# Edits to a minibinder against an arrestin-like domain

A tyrosine on a loop is the only aromatic residue at this site, which also takes in an exposed strand and a neighbouring helix. The target is an arrestin-like N-terminal domain-containing protein from the TACK group of archaea, and the binder has 68 residues. Every structure and effect described here is computed, not measured.

Target sequence: MGLRIDVRITNVSGERLWDYDKPLPSRASLSIDINIMEPTRTQGGMEAPFMFMISYSPPLAHISVKGRVVVTGTNEEVEGMVQEHKRSRQPPAPLLQAVSTACLAEAIVLCRSLNVPPPIPPLTPPPSQPERSQEGGPLSYTR

Starting binder: MKYTITRVVITLYGDGRIKVRFYYKDPDGEIKYIEFEGRVDPDDLEARLALVESFLQEFKAFLDRLNQ

Predicted structure:
Amino acid sequence: MGLRIDVRITNVSGERLWDYDKPLPSRASLSIDINIMEPTRTQGGMEAPFMFMISYSPPLAHISVKGRVVVTGTNEEVEGMVQEHKRSRQPPAPLLQAVSTACLAEAIVLCRSLNVPPPIPPLTPPPSQPERSQEGGPLSYTR
Amino acid sequence: MKYTITRVVITLYGDGRIKVRFYYKDPDGEIKYIEFEGRVDPDDLEARLALVESFLQEFKAFLDRLNQ
């Protein structure tokens, strides 16, 4: 069958950086950084630590999510993913997508807690389109 | 003088325990915290998020009382 990817979050942290005495800026941008570290082979596949971070400009807050991504599959499938990661010097797209999806759900809760704009635009695209990009309204989000 | 949230830390354990610590600043600038703990099925994301949300509502009510 195919590879199975599980994201195991162990820590979610957020810190508000913007003074409550200052009015919120009318515009803010955010960036999302995902670092999936060097994988370790396990008995049934591999796992790698990850860090997912959100930063704002101007600095409203900093949010981080940490954990491990766990991949299971055949030895051939797992080794292929490890070698692709080494060759490209980038995490495989399926790992990035899985980590991003899981971490964004947690980040939204922290954004509400800290009273800062969430990282996801409110619009969810209709089912399946080949090309898609979304921009927010008055408050822009940068990824 | 106002009490404001400064940081949130969520720790998720393999046995289903979840701890959420809310840090806040008092009017003198001193950092304090309140911690909530609960347990959910570790495979039930919806239940986990609902529990964290309930802790947030309790914490916000606590801050609202301090700011009255």

In the starting model, the binder's first strand pairs with the target's, forming backbone hydrogen bonds to target T10, V12, G14 and R16. The binder's first helix lies against the target helix that carries E106, V109, R112 and S113. Each design edits the best design so far and is compared with it.

## T4Q and Q57E

Q: Are T4Q and Q57E predicted to favour binding or disfavour it?

A: They favour it, and both are carried forward. On the binder's first strand, Q4 rests against target Y20 as threonine did. Helix position 57 has no lasting target contact before or after. The contacts do not explain the gain, and neither edit can be credited alone.

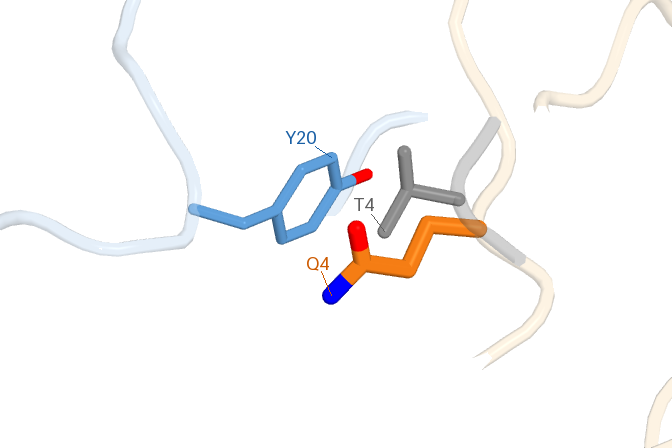
T4Q beside target Y20, with the old side chain gray, the new one orange and target residues blue. Throughout, dashed lines are the polar contacts of just the one model drawn; some don't hold up in repeat predictions, and the text doesn't count them.

## R7I, V8L and L45N

Q: Briefly: R7I, V8L and L45N, and predicted binding?

A: They impair it greatly. On the binder strand, I7 still meets target E15 but lacks arginine's complementary charge. L8 keeps the backbone bond to target G14 and also reaches L110, while helix position 45 loses a faint contact with target E106. Lost charge or crowding could be responsible.

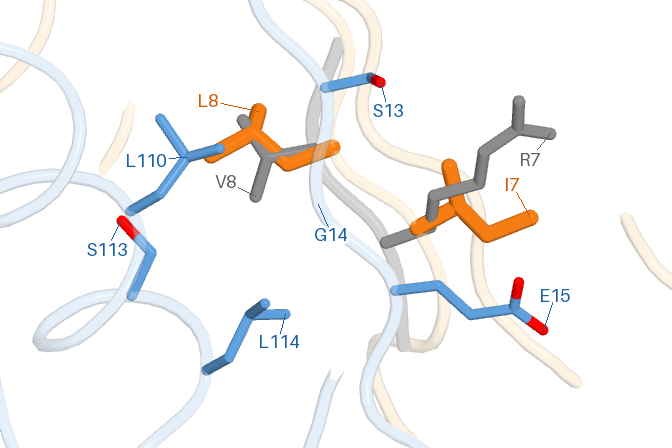
V8L and R7I with target G14, E15 and L110.

## V8Q

Q: Going by the prediction, should V8Q be avoided?

A: Yes, binding drops sharply. Binder V8 bonds to the backbone of target G14, near L110 and L114. With glutamine, the model cannot place the binder reliably. A longer, polar side chain probably suits these greasy surroundings poorly.

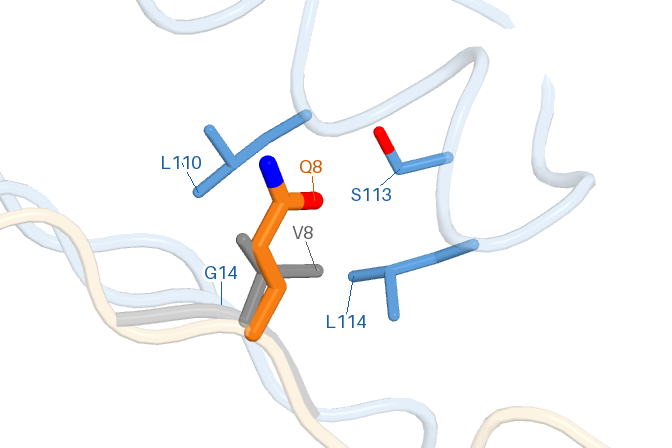
V8Q laid onto the earlier design's pose, with target G14, L110 and L114.

## V9F

Q: Does V9F render the binder less effective in the model?

A: Yes, less effective. Binder V9 only brushes target N11, V12 and S13, whereas phenylalanine leans on S13. A large nonpolar ring may gain little from this polar face of the strand.

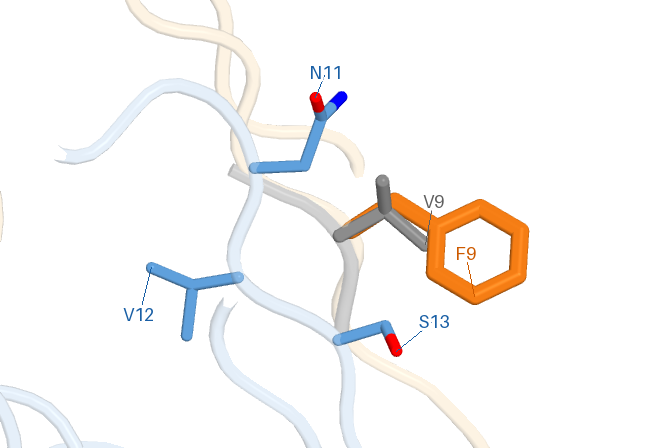
V9F beside target N11, V12 and S13.

## Q4D, R7H and R48K

Q: Would Q4D, R7H and R48K likely compromise the binder's predicted hold?

A: Yes, severely. Beforehand, binder Q4 meets target Y20, R7 meets E15, and helix residue R48 forms a salt bridge with E106. Afterwards there is no trustworthy pose. Both arginines face acidic partners, so replacing them may be costly, but this design cannot separate the edits.

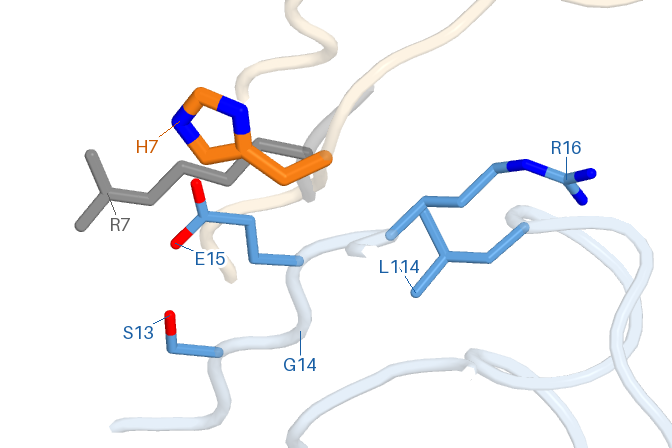
R7H laid onto the earlier design's pose, with target G14, E15 and R16.

## R48K

Q: Is R48K alone expected to favour binding or disfavour it?

A: It strongly disfavours it. The binder's arginine pairs with target E106, and lysine leaves the pose uncertain despite keeping the charge. Arginine's reach and broad hydrogen-bonding group may matter here. This edit could be enough to explain the previous result.

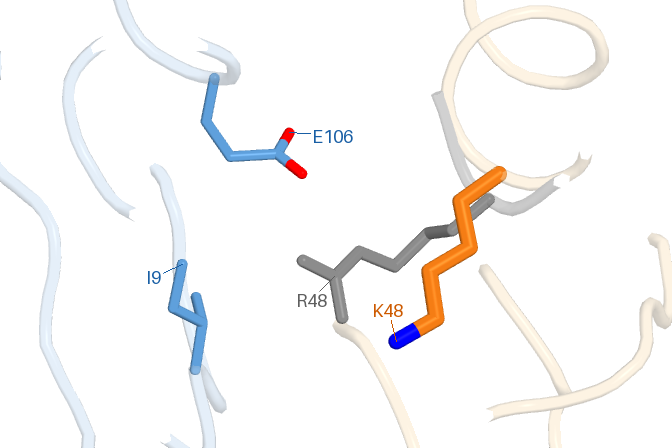
R48K near target I9 and E106.

## V52S

Q: Briefly: V52S and modelled binding?

A: It impairs it badly. Both residues at this binder helix position merely graze target V109, so the contacts offer little explanation. Serine may weaken the helix or the nonpolar packing around it.

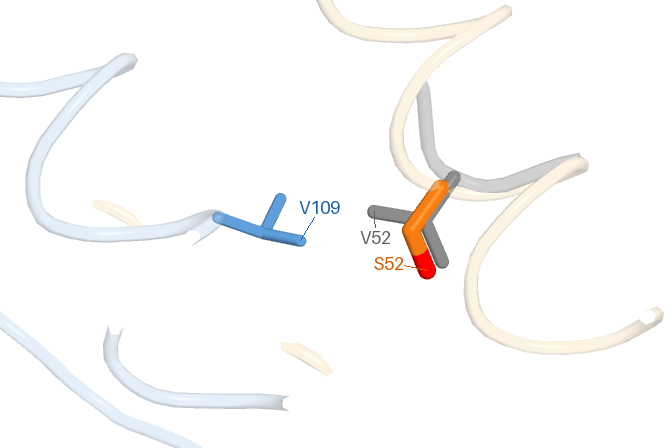
V52S next to target V109.

## Q4F, E53A and L56I

Q: On the model's evidence, should Q4F, E53A and L56I together be avoided?

A: Yes, binding falls steeply. Binder F4 still meets target Y20 and I56 still meets S113. However, A53 gives up glutamate's salt bridge to target R112 and its contact with V109, and binder I5 loses its backbone bond to Y20. The missing charge pair is a plausible cause, though it is not isolated.

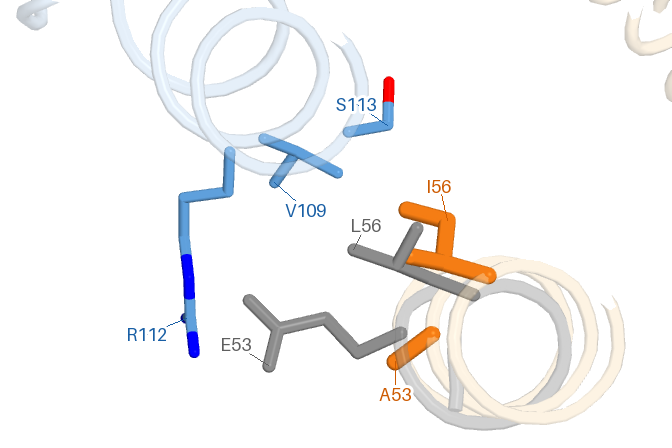
L56I and E53A with target V109, R112 and S113.

## V8I

Q: Is V8I predicted to make the binder less effective?

A: Yes, less effective. Isoleucine keeps the backbone bond to target G14 and reaches L114, but binder I5 loses contact with target S113. Even an extra methylene seems enough to disturb the fit. Together with the leucine and glutamine results, this suggests that space here is tight.

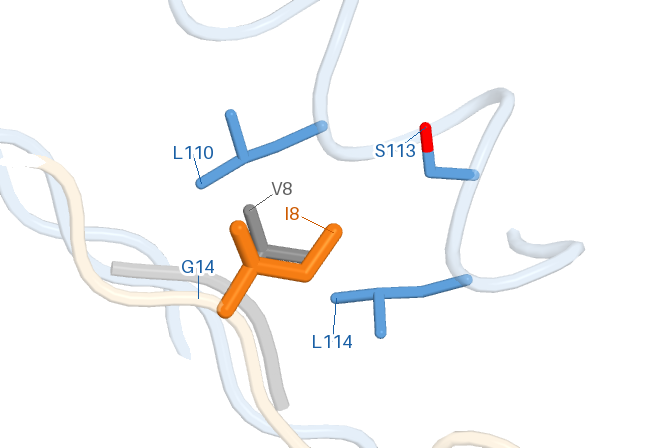
V8I among target G14, L110, S113 and L114.

## Q4Y, I5H and L56V

Q: Would Q4Y, I5H and L56V be expected to loosen the binder's hold?

A: Yes, they likely loosen it. Binder Y4 stays against target Y20 and V56 against S113. H5 keeps isoleucine's contacts and adds hydrogen bonds to target S113. Elsewhere, binder V8 reaches target L114, while K60 touches S113 and bonds to the R112 backbone. Added contacts need not help, perhaps because partly burying a polar histidine costs more than its bonds repay.

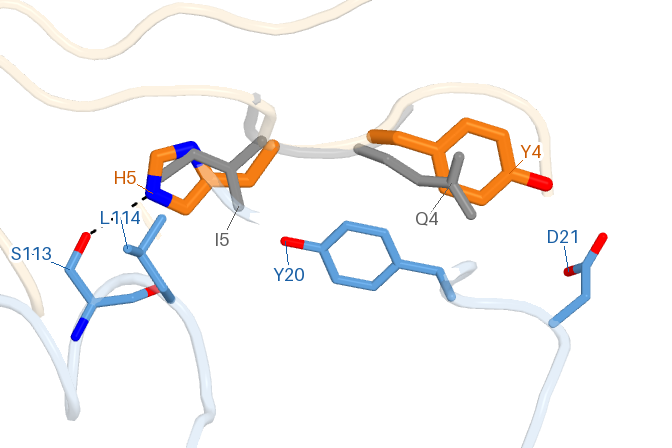
I5H and Q4Y with target Y20, S113 and L114, the old binder laid onto the new pose.

## L49V

Q: In the prediction, does L49V favour binding or disfavour it?

A: It disfavours it. In the best design so far, binder L49 lightly touches target A105, E106 and V109, and the shorter valine loses these contacts. They may contribute in this design, or valine's branching may suit the binder helix poorly.

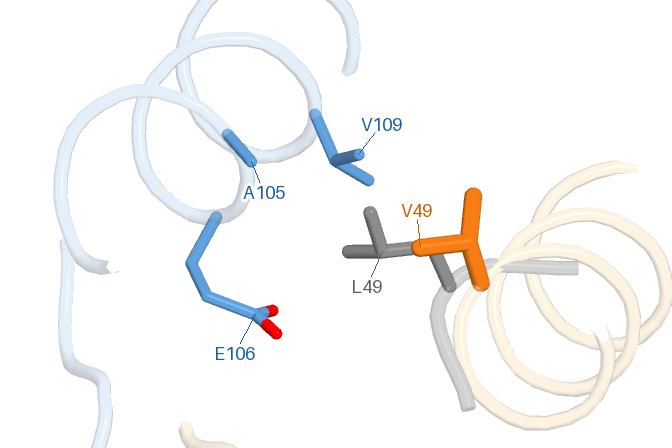
L49V facing target A105, E106 and V109.

## L12Y

Q: Briefly: L12Y and computed binding?

A: It improves it, and the edit is kept. Binder Y12 preserves leucine's contacts with target I9 and T10, including the backbone bond to T10. It also touches and hydrogen-bonds to target E106. A nonpolar ring with a polar tip appears well suited to bridging the target's strand and helix.

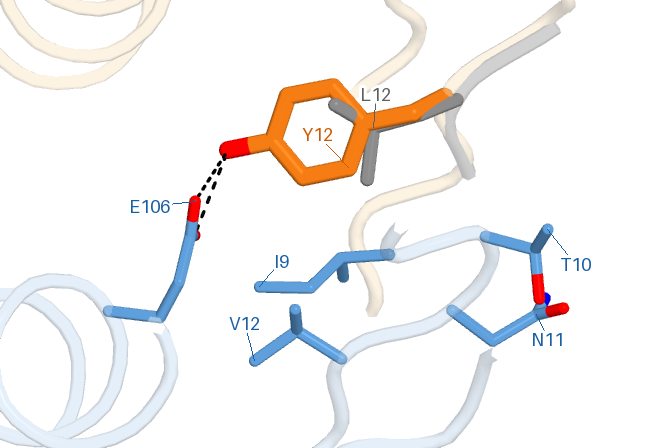
L12Y with target I9, T10 and E106.

## Q4K

Q: Does the prediction argue for avoiding Q4K?

A: Not necessarily; it is about neutral, and Q4 stays. Lysine lies against target Y20 as glutamine does, perhaps because both offer the ring a flexible carbon chain.

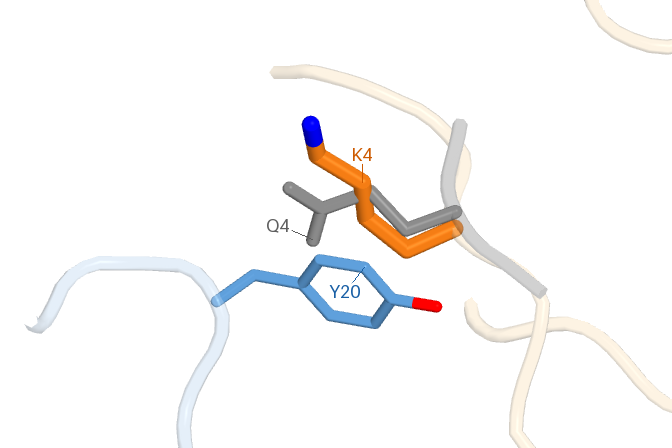
Q4K beside target Y20.

## M1S and L56Q

Q: Do M1S and L56Q leave the modelled binder less effective?

A: Yes, less effective. Binder position 1, in a loop, has no lasting target contact either way. Q56 replaces leucine's packing against target S113 with a hydrogen bond, and touches V109 while bonding to its backbone. These bonds may not repay the lost nonpolar surface, although M1S could also contribute.

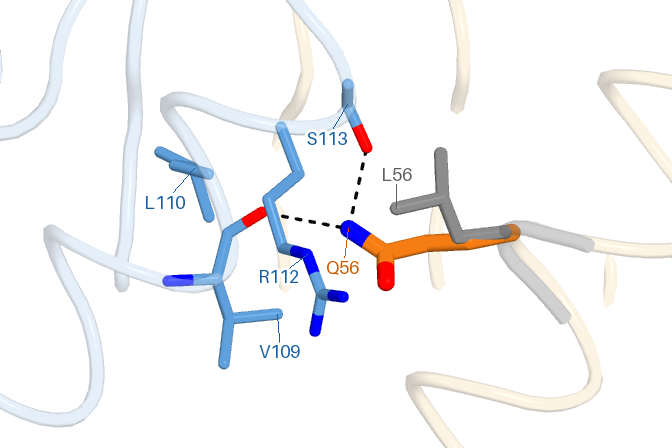
L56Q with target V109, R112 and S113.

## Q4V and L49Q

Q: Would Q4V and L49Q likely compromise the predicted hold?

A: Yes, they likely do. Binder V4 still meets target Y20, but Q49 loses leucine's light contacts with the target helix. Binder E53 and L56 also stop resting against target V109 and S113. The helices may sit less closely, but either edit could cause the decline.

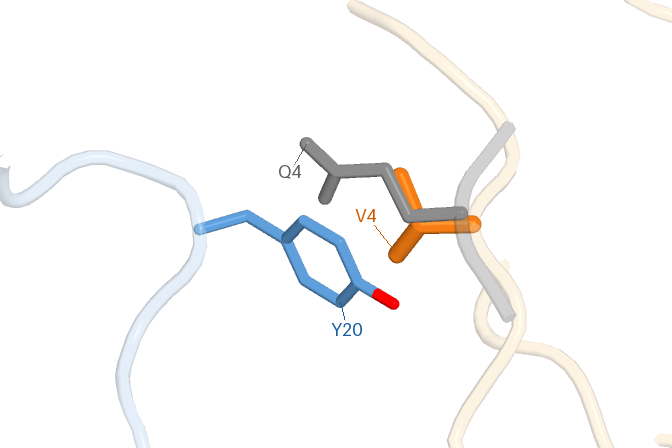
Q4V beside target Y20.

## I5L, T11N and L49R

Q: Are I5L, T11N and L49R predicted to favour binding or disfavour it?

A: They favour it, and all three are carried forward. Binder L5 keeps the backbone bond to target Y20 and the contacts with S113 and L114. Binder N11 hydrogen-bonds to the target's own N11, which threonine only skimmed. R49 just brushes target A105.

The new bond may help, but no edit is isolated. Binder E53 and L56 lose the same packing as in the previous design, so that loss need not be decisive.

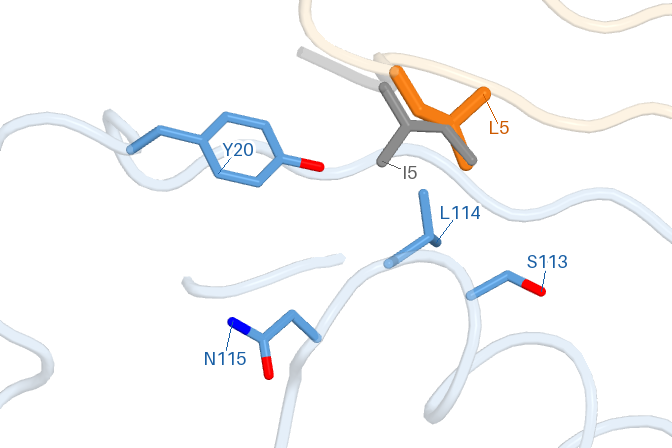
I5L with target Y20, S113 and L114.

## R49Q

Q: Briefly: R49Q and expected binding?

A: There is little or no effect, and R49 stays. Glutamine gives up the faint contact with target A105, suggesting that this contact and arginine's charge add little here.

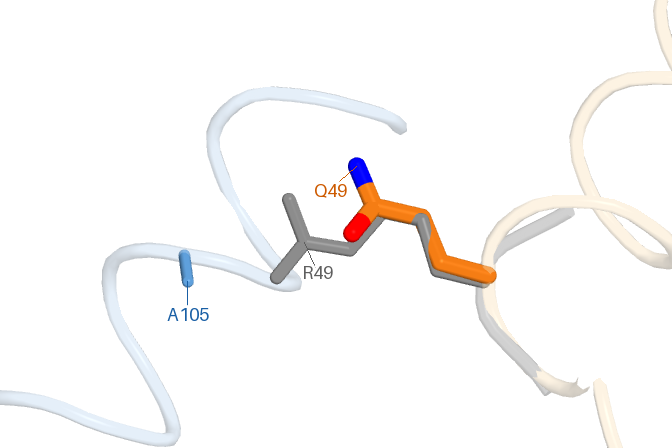
R49Q near target A105.

## V8A, I10L and R48F

Q: Judging by the model, should V8A, I10L and R48F together be avoided?

A: Yes, binding drops heavily. Beforehand, binder V8 bonds to target G14, and I10 bonds to and rests against V12. R48 by now only grazes target I9. With the edits, no dependable pose emerges. Reshaping the strand's nonpolar side chains may undermine the pairing, but R48F could also be responsible.

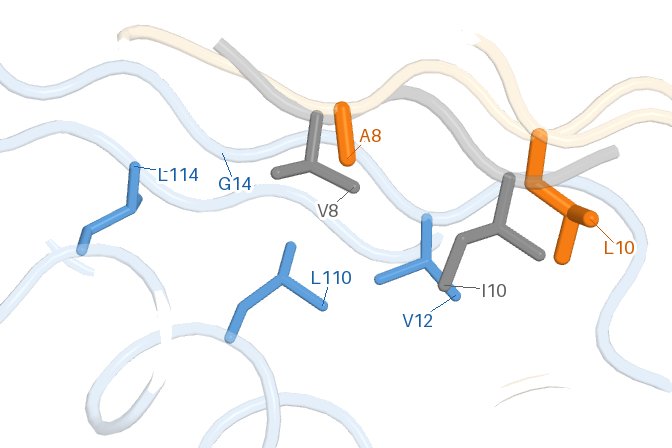
I10L and V8A laid onto the earlier design's pose, with target V12, G14, L110 and L114.

## The final design

The best design overall carries T4Q, I5L, T11N, L12Y, L49R and Q57E. It is predicted to bind far better than the start, with a confidently modelled interface.

Final binder: MKYQLTRVVINYYGDGRIKVRFYYKDPDGEIKYIEFEGRVDPDDLEARRALVESFLEEFKAFLDRLNQ

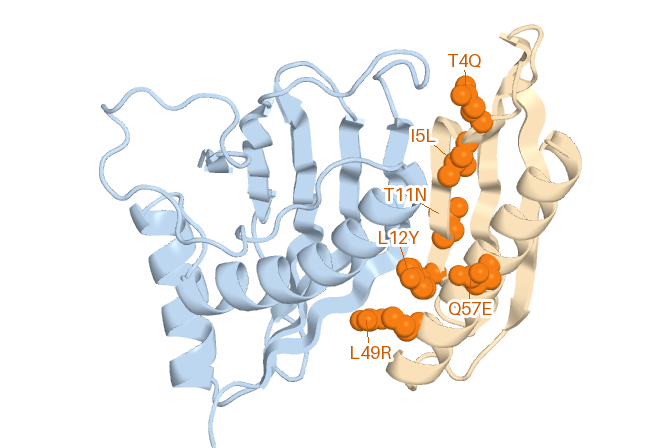
The final complex, with the target pale blue, the binder pale orange and side chains that differ from the start as orange spheres.

## What this target wants

The predictions favour an interface carried by the binder's first strand, with positions 6, 8, 10 and 12 pairing with the backbone of target R16, G14, V12 and T10. Position 8 does best with compact valine, and tyrosine at 12 gains by reaching target E106. Glutamine and lysine do equally well at 4, against target Y20.

With less certainty, since these positions change only in combinations, the predictions favour leucine or isoleucine at 5 against target L114, arginine at 7 beside E15, isoleucine at 10 against V12, and asparagine at 11 opposite the target's N11.

On the binder helix, they favour keeping R48 and V52, and probably E53 and L56, although none is a main contact in the final model. Position 49 accepts arginine or glutamine in the final design.

The predictions argue against larger or polar side chains at 8, phenylalanine at 9, lysine at 48, valine at 49 and serine at 52. They also caution against trading nonpolar contact near target S113 for extra hydrogen bonds.